# A nanobody against a Planctomycetota RNA-binding protein

The target is an RNA-binding protein from a Planctomycetota bacterium, or possibly a single domain of that protein.

Target sequence: MAGSNEISRRDGLTLAQAVKAAGLAETGGQGKFIIREGQIRVNGVPETKPGAQLKVGDRIAMDGEPEWIVTE

Starting nanobody (VHH): QVQLVESGGGVVQPGRSLRLSCAASGSTFGIIRMGWYRQAPGKQRELVASISGSGSSTNYADSVKGRFTISRDNSKNTMYLQMNSLKPEDTAVYYCYAYQLLQSGGTYTGLKRYWGQGTQVTVSS

Predicted complex (target, then binder):
């Protein structure tokens, strides 16, 4: 669906930034912890580095939540 | 521990509305997301809607967009799902869930997920 589960990459987007933007965490510290615990999948694979750079088309998921897609 | 109790299910005719409630009790500090899943007989459990702990971020399954609205009243530790324009395809057991981020001494120590026991919604003519 247009707009509801998309996060713009623009000048660059880390996984931690995306997790916060998606509302999966409300602070940077929460987001980093959740990522480091292996709770976030990128393209179906757990990613534990909060600083991982995302690219257009990457799919981000947390179990029990809808998938989010990185866009321009 | 967090306990989640759903209520508000029932039998209604197509086109009618229901409002589900999910009351959270126990040690509820640190709930960062809540939401609803549903499961129809013979089908896999599917996400319906979710909402952030603050209420500022919501997500919906495509099949319910424009018909269902999720909300929270944090003063009551209760989440709601307003279900309008109900269809027979919405018939399912609806489960509340929550994610809790645990802390000790200002340090995050874990992430736990909790489920309610479910409430039946039946949409039948």
């Amino acid at each position: 669906m247009a707009g509801s589960n998309e996060i713009s990459r623009r000048d660059g987007l880390t996984l931690a930034q995306a997790v916060k933007a998606a509302g999966l965490a409300e602070t940077g510290g929460q987001g980093k912890f959740i990522i480091r615990e292996g709770q976030i999948r990128v393209n179906g694979v757990p990613e534990t580095k909060p600083g991982a750079q995302l690219k257009v088309g990457d799919r981000i998921a947390m179990d029990g939540e809808p998938e989010w897609i990185v866009t321009e | 521990q967090v306990q989640l109790v759903e209520s508000g299910g029932g039998v209604v005719q197509p086109g009618r509305s229901l409002r589900l409630s999910c009351a959270a009790s126990g040690s509820t500090f640190g709930i960062i997301r809540m939401g609803w899943y549903r499961q129809a007989p013979g089908k896999q459990r599917e996400l319906v809607a979710s909402i952030s702990g603050s209420g500022s971020s919501t997500n919906y399954a495509d099949s319910v967009k424009g018909r269902f609205t999720i909300s929270r009243d944090n003063s009551k530790n209760t989440m709601y799902l307003q279900m309008n324009s109900l269809k027979p395809e919405d018939t399912a057991v609806y489960y509340c869930y929550a994610y809790q981020l645990l802390q000790s001494g200002g340090t995050y120590t874990g992430l736990k997920r909790y489920w309610g026991q479910g409430t039946q919604v039946t949409v039948s003519s």

The site combines a helical face, bearing Gln30, Phe33, Ile34 and Glu37, with neighbouring loops. One target loop presents Gly23 and the acidic Glu26, while another runs from Met62 through Asp63, Gly64 and Glu65 to Pro66. The nanobody initially lays CDR3 across the helix, reaches Glu26 with CDR2, and pairs its CDR1 residue Arg33 with target Glu65.

Numbering is sequential along each chain and follows no antibody scheme. All structures and binding effects described here are computed predictions, not measurements. Each mutant is made from and compared with the working design, the best sequence so far, and its changes are kept only if it ranks higher.

## Thr109Ile

Replacing Thr109 in CDR3 with isoleucine leaves the ranking about the same. Either side chain only grazes target Phe33, so the added hydrophobicity appears to find little use. Elsewhere, binder Tyr97 settles against target Gly64, and the binder's Gly53 backbone loses its hydrogen bond to target Glu26.

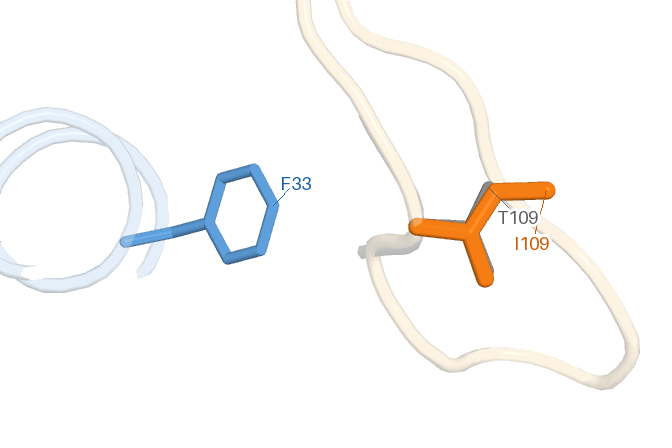
Thr109Ile beside target Phe33, with the old side chain in gray, the new one in orange and target residues in blue. The close-ups each come from a single predicted structure, whose polar contacts are dashed; the text follows the consensus of the predictions, so the two can differ.

## Asn59Tyr

The CDR2 mutant Asn59Tyr scores above the starting sequence and becomes the working design. Asparagine lies against target Pro66 and Trp68, whereas tyrosine meets Pro66 and Asn5. Aromatic rings often stack well on proline, which may explain the gain, even though binder Tyr108 loses touch with target Gly29.

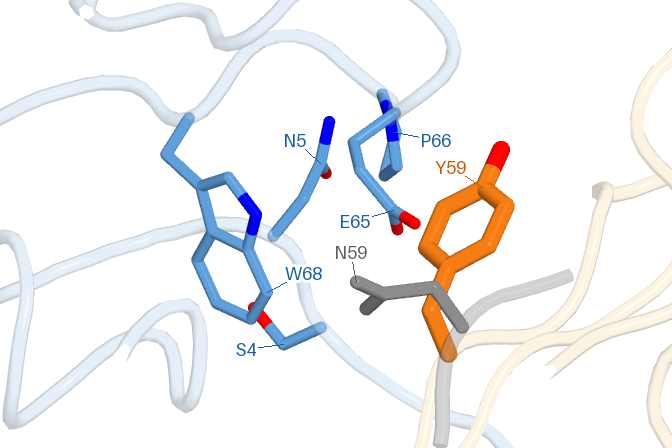
Asn59Tyr among target Asn5, Pro66 and Trp68.

## Ser52Lys

With Ser52Lys in CDR2, the nanobody ranks far lower. The serine hydroxyl forms a hydrogen bond to target Glu26, but the mutant cannot be placed reliably on the target, so its contacts are unknown. Although lysine might seem a natural partner for glutamate, its long chain probably does not fit here.

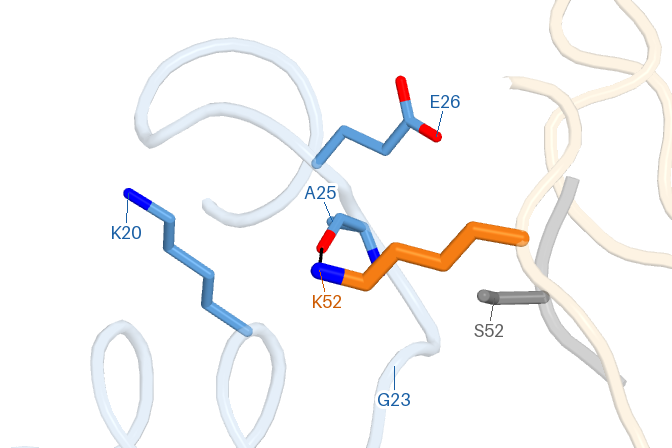
Ser52Lys with target Gly23, Ala25 and Glu26.

## Arg33Trp/Ser54Phe

Combining Arg33Trp in CDR1 with Ser54Phe in CDR2 gives a mutant that scores far below the working design. Arg33 ordinarily makes a salt bridge to target Glu65 and a hydrogen bond to the target's Gly23 backbone, while Ser54 bonds to target Glu26. No dependable arrangement emerges for the mutant. Bulky aromatics are plausibly poor partners for these carboxylates, but the damage cannot be divided between the changes.

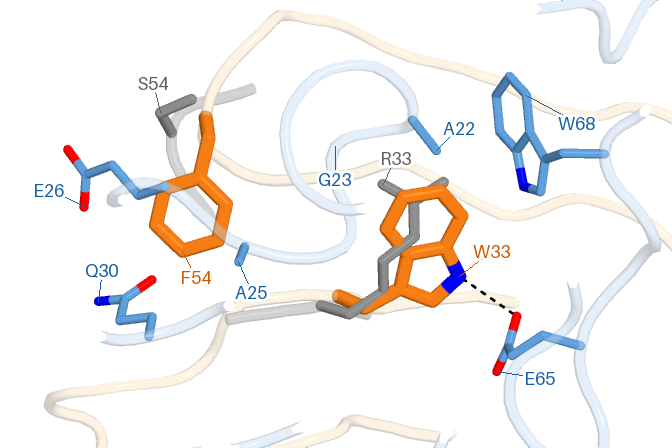
Arg33Trp/Ser54Phe with target Gly23, Glu26 and Glu65.

## Tyr59Asp

Changing the binder's Tyr59 to aspartate ranks lower. Contact with target Pro66 survives, but that with Asn5 disappears. Aspartate offers the proline less nonpolar surface and brings a negative charge toward an already acidic loop, and either effect could contribute.

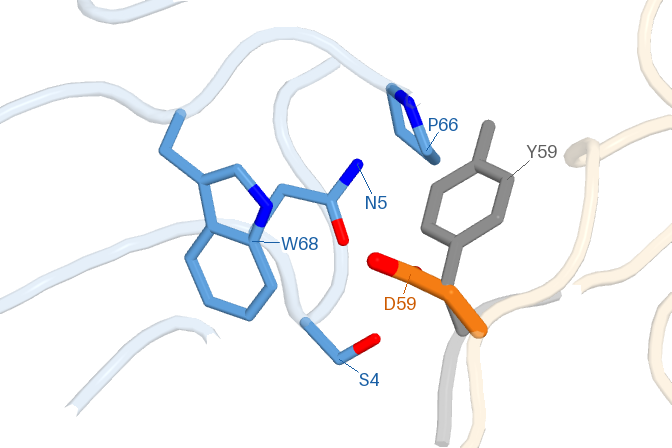
Tyr59Asp near target Asn5, Pro66 and Trp68.

## Arg113Thr

Arg113Thr, near the end of CDR3, scores below the working design. Arginine brushes target Asp63 and Gly64, whereas threonine makes no lasting contact, although binder Tyr99 now touches target Glu65. The loss suggests that a positive charge near the acidic loop helps even without close packing.

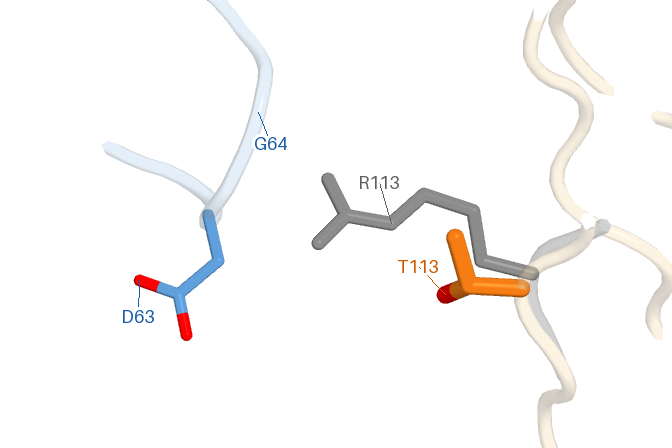
Arg113Thr with target Asp63 and Gly64.

## Gly110Tyr

Tyrosine in place of Gly110 in CDR3 ranks lower. Both residues merely skim target Phe33, so the contacts do not explain the result. Glycine may permit a loop shape that a large side chain disfavors.

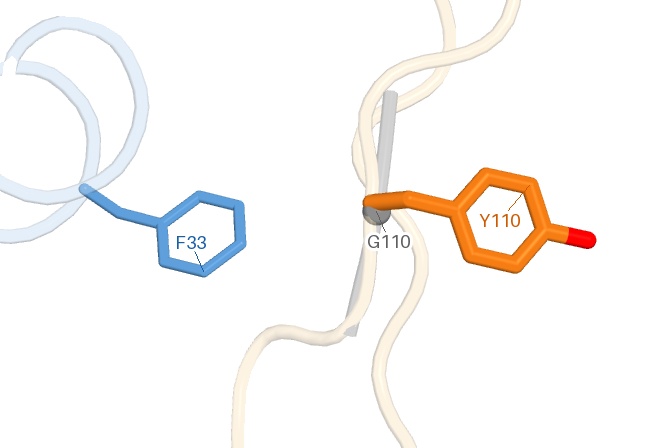
Gly110Tyr beside target Phe33.

## Arg113Lys

The CDR3 mutant Arg113Lys scores about level with the working design, so arginine stays. Lysine makes the same glancing approach to target Asp63 and Gly64. Set beside the threonine result, this suggests that a long, positively charged side chain matters more here than the guanidinium group itself.

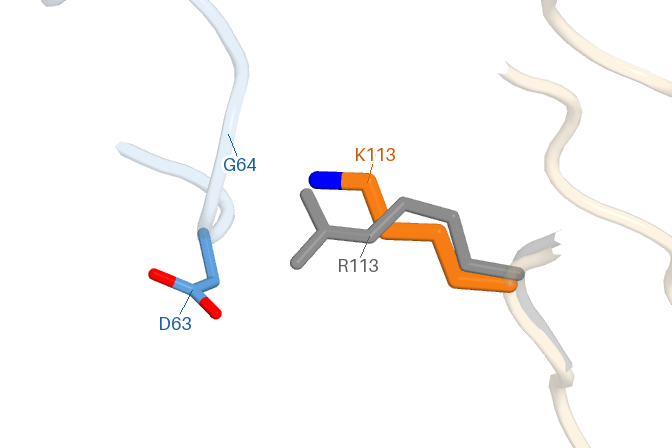
Arg113Lys with target Asp63 and Gly64.

## Leu101Phe

Leu101Phe in CDR3 makes no appreciable difference to the ranking. The ring keeps leucine's contacts with target Gln30 and Phe33 and also reaches Ile34. New contacts appear around target Ala22, Gly23 and Glu26, but the binder's Ser52 and Ser54 side chains lose their hydrogen bonds to Glu26. The gains and losses may cancel, and leucine is retained.

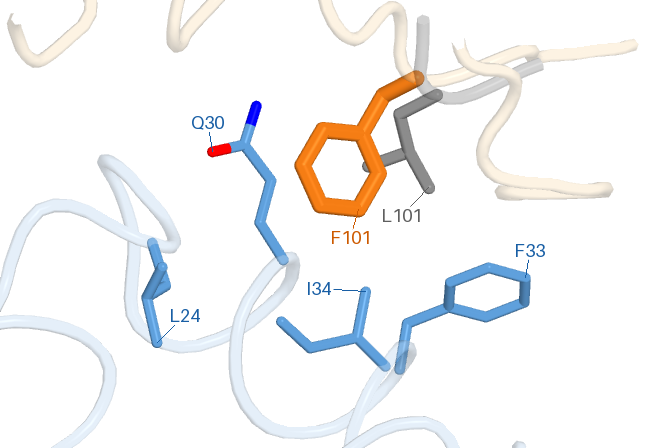
Leu101Phe against target Gln30, Phe33 and Ile34.

## Tyr99Phe

Tyr99Phe, which removes a hydroxyl from CDR3, ranks higher and joins Tyr59 in the working design. Tyrosine rests on target Met62 and forms a hydrogen bond to the target's Asp63 backbone. Phenylalanine gives up that bond and lies against both Met62 and Ile34.

Its neighbours adjust as well. Binder Leu101 reaches target Ile34, binder Leu111 meets target Glu37, and binder Tyr97 bonds to the target's Gly64 backbone, while the bond from binder Gly53 to target Glu26 is lost. A purely nonpolar ring seems to seat CDR3 better on this hydrophobic patch.

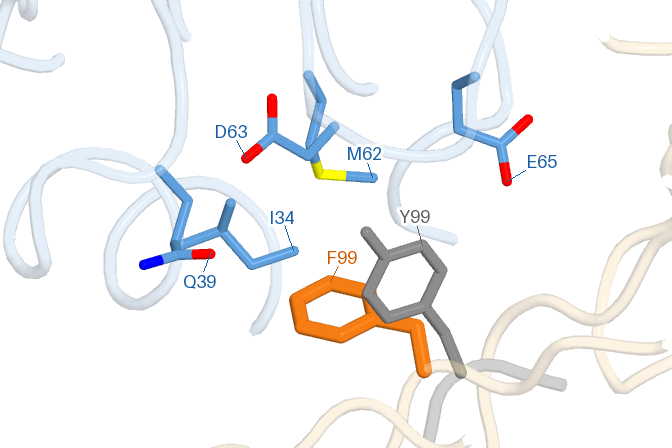
Tyr99Phe among target Ile34, Met62 and Asp63.

## Ser54Tyr

The CDR2 change Ser54Tyr scores below the new working design. Serine holds target Glu26 through both backbone and side-chain hydrogen bonds. Tyrosine keeps the backbone bond, but its side chain only leans on the glutamate. Binder Gly53 regains its bond to Glu26, which apparently does not make up for a well-placed hydroxyl.

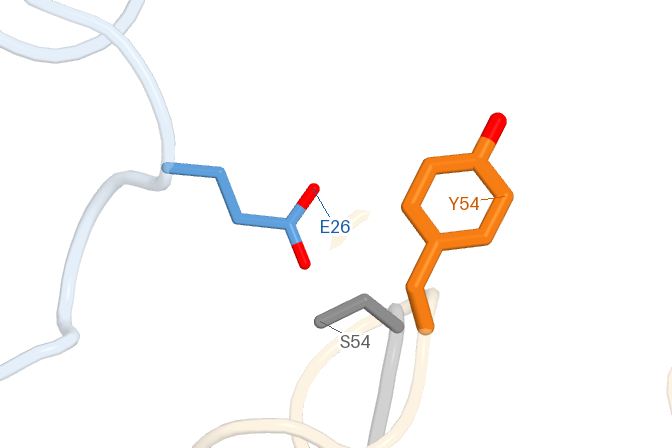
Ser54Tyr beside target Glu26.

## Tyr108Met

With methionine replacing Tyr108 in CDR3, the nanobody ranks lower. Both side chains cover target Gly29, Gln30 and Phe33, and the mutant even adds contacts from binder Gly53 to target Glu26 and from binder Leu111 to Phe33. These contacts do not account for the decline. A flat, rigid ring may simply suit the helix surface better than a flexible chain.

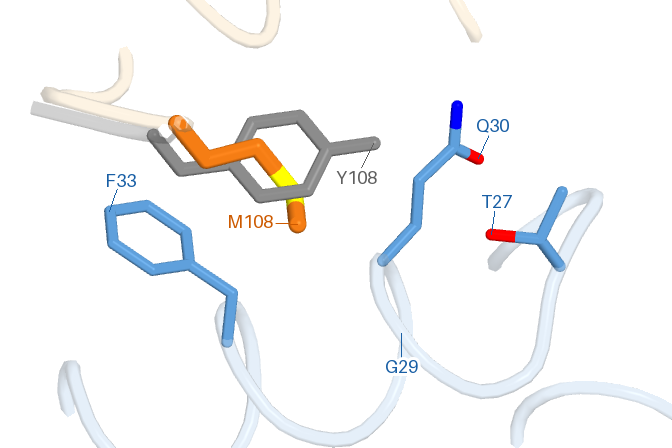
Tyr108Met over target Gly29, Gln30 and Phe33.

## Arg33Lys/Tyr97Val

Arg33Lys in CDR1 together with Tyr97Val in CDR3 scores far below the working design. Lysine preserves the salt bridge to target Glu65 and touches target Leu24, but lacks arginine's bond to the target's Gly23 backbone. Valine makes no persistent contact, forfeiting tyrosine's hydrogen bonds to target Gly64 and Glu65.

The disturbance spreads. Binder Leu47 and Ser50 let go of Glu65, and binder Tyr37 trades its packing against Gly64 for a bond to Glu65. Neither change is tested alone, but a salt bridge by itself appears insufficient to sustain this network.

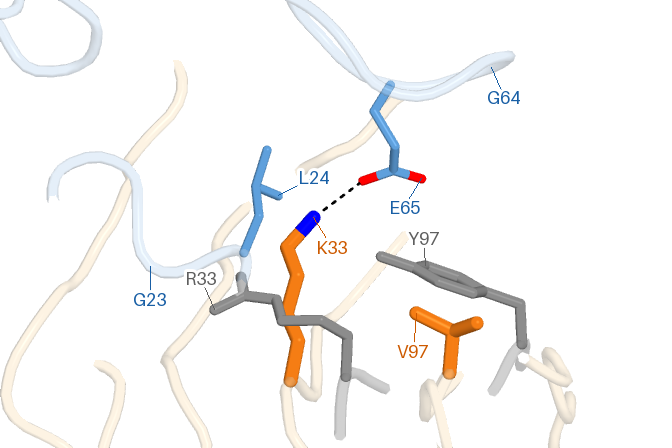
Arg33Lys/Tyr97Val with target Gly23, Leu24, Gly64 and Glu65.

## Ser57Ile

Ser57Ile in CDR2 ranks lower. Isoleucine fits against target Ala22 and Gly23, which serine hardly reaches, and binder Ser52 and Gly53 gain contacts with target Gly23 and Glu26, respectively. However, binder Tyr97 loses its hydrogen bond to the target's Gly64 backbone. Added bulk at this edge may shift the nanobody at the expense of its fit elsewhere.

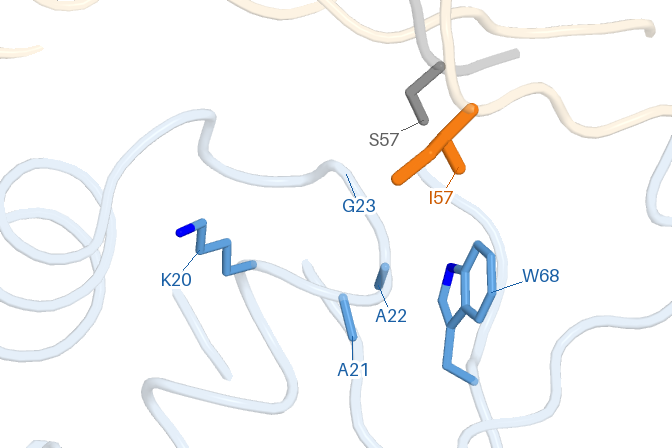
Ser57Ile near target Ala22, Gly23 and Trp68.

## Ser52Met/Phe99Tyr

Pairing Ser52Met in CDR2 with the CDR3 reversion Phe99Tyr ranks far lower. Methionine spreads over target Gly23, Ala25 and Glu26 without replacing serine's hydrogen bond to Glu26. Tyrosine recovers its bond to the target's Asp63 backbone but leaves target Ile34, as does binder Leu101. Binder Leu111 and Arg113 also part from target Glu37 and Gln39, respectively. Earlier results at both positions suggest that each change contributes, though their shares are unknown.

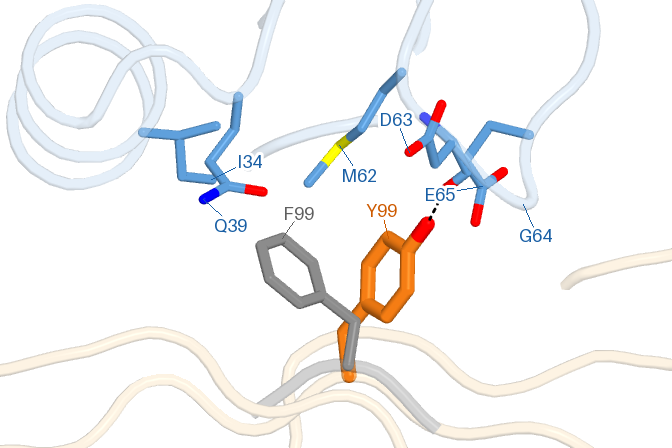
The Phe99Tyr change with target Ile34, Met62, Asp63 and Glu65.

## Tyr59Val/Leu111Ser

Tyr59Val in CDR2 combined with Leu111Ser in CDR3 scores above the working design, and both changes are carried forward. By this stage Tyr59 rests only on target Pro66, a contact that valine preserves. Where leucine lies against target Glu37 and Gln39, serine forms side-chain hydrogen bonds to both and a backbone bond to Glu37. Binder Phe99 also comes to touch Gln39. A better match to these polar residues is a plausible explanation, but the improvement belongs to the pair of changes.

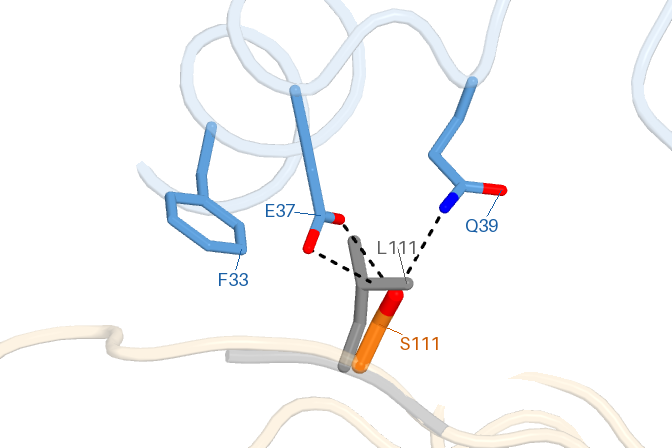
The Leu111Ser change with target Phe33, Glu37 and Gln39.

## Thr107Arg

Thr107Arg in CDR3 ranks about even with the working design and is not kept. Neither side chain engages the target consistently, which probably explains why the added charge has so little effect. Binder Val59 gains a contact with target Trp68, to no evident benefit.

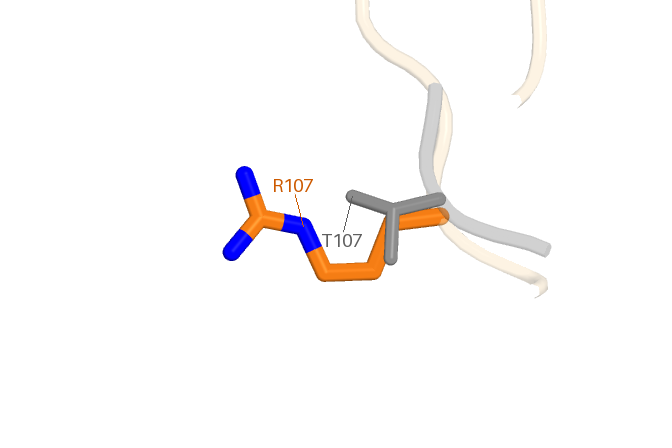
Thr107Arg, with no target residue near enough to be shown.

## The final design

The best design overall carries Asn59Val/Tyr99Phe/Leu111Ser relative to the starting nanobody. It ranks far higher than that sequence, and its interface is predicted with confidence.

Final sequence: QVQLVESGGGVVQPGRSLRLSCAASGSTFGIIRMGWYRQAPGKQRELVASISGSGSSTVYADSVKGRFTISRDNSKNTMYLQMNSLKPEDTAVYYCYAFQLLQSGGTYTGSKRYWGQGTQVTVSS

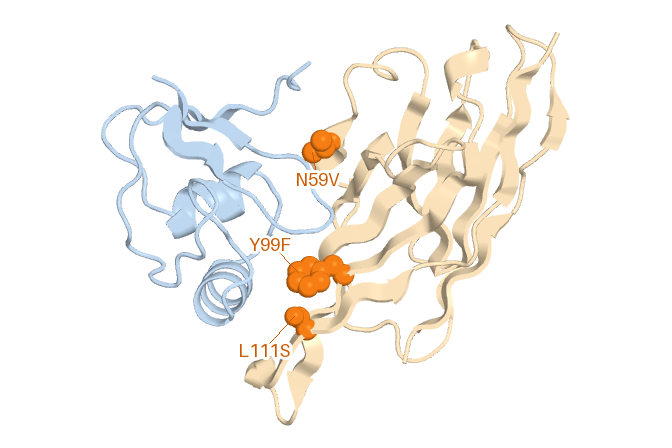
The final complex, with the target in pale blue, the binder in pale orange and side chains that differ from the start as orange spheres.

## What this target wants from a binder

At the acidic loops, the predictions favor precisely placed polar groups. Binder Arg33, Ser50 and Tyr97 surround target Glu65, while binder Tyr37 and Tyr97 hold the target's Gly64 backbone. Target Glu26 is best served by the small hydroxyl side chains of binder Ser52 and Ser54. A long, positive residue is preferred at binder position 113, near target Asp63.

On the helical face, the predictions favor nonpolar cover with a polar edge. Binder Phe99 suits target Ile34 and Met62, leucine or phenylalanine serves at binder position 101, and binder Tyr108 covers target Gln30 and Phe33. Binder Ser111, facing target Glu37 and Gln39, is favored in combination with binder Val59, which presents nonpolar surface to target Pro66.

The predictions disfavor bulky replacements at binder positions 52, 54, 57 and 110, aspartate at 59, methionine at 108, threonine at 113, and disruption of the network around target Glu65. Extra contacts alone do not ensure stronger predicted binding, which appears to depend on matching each side chain to its patch while leaving the neighbouring interactions in place.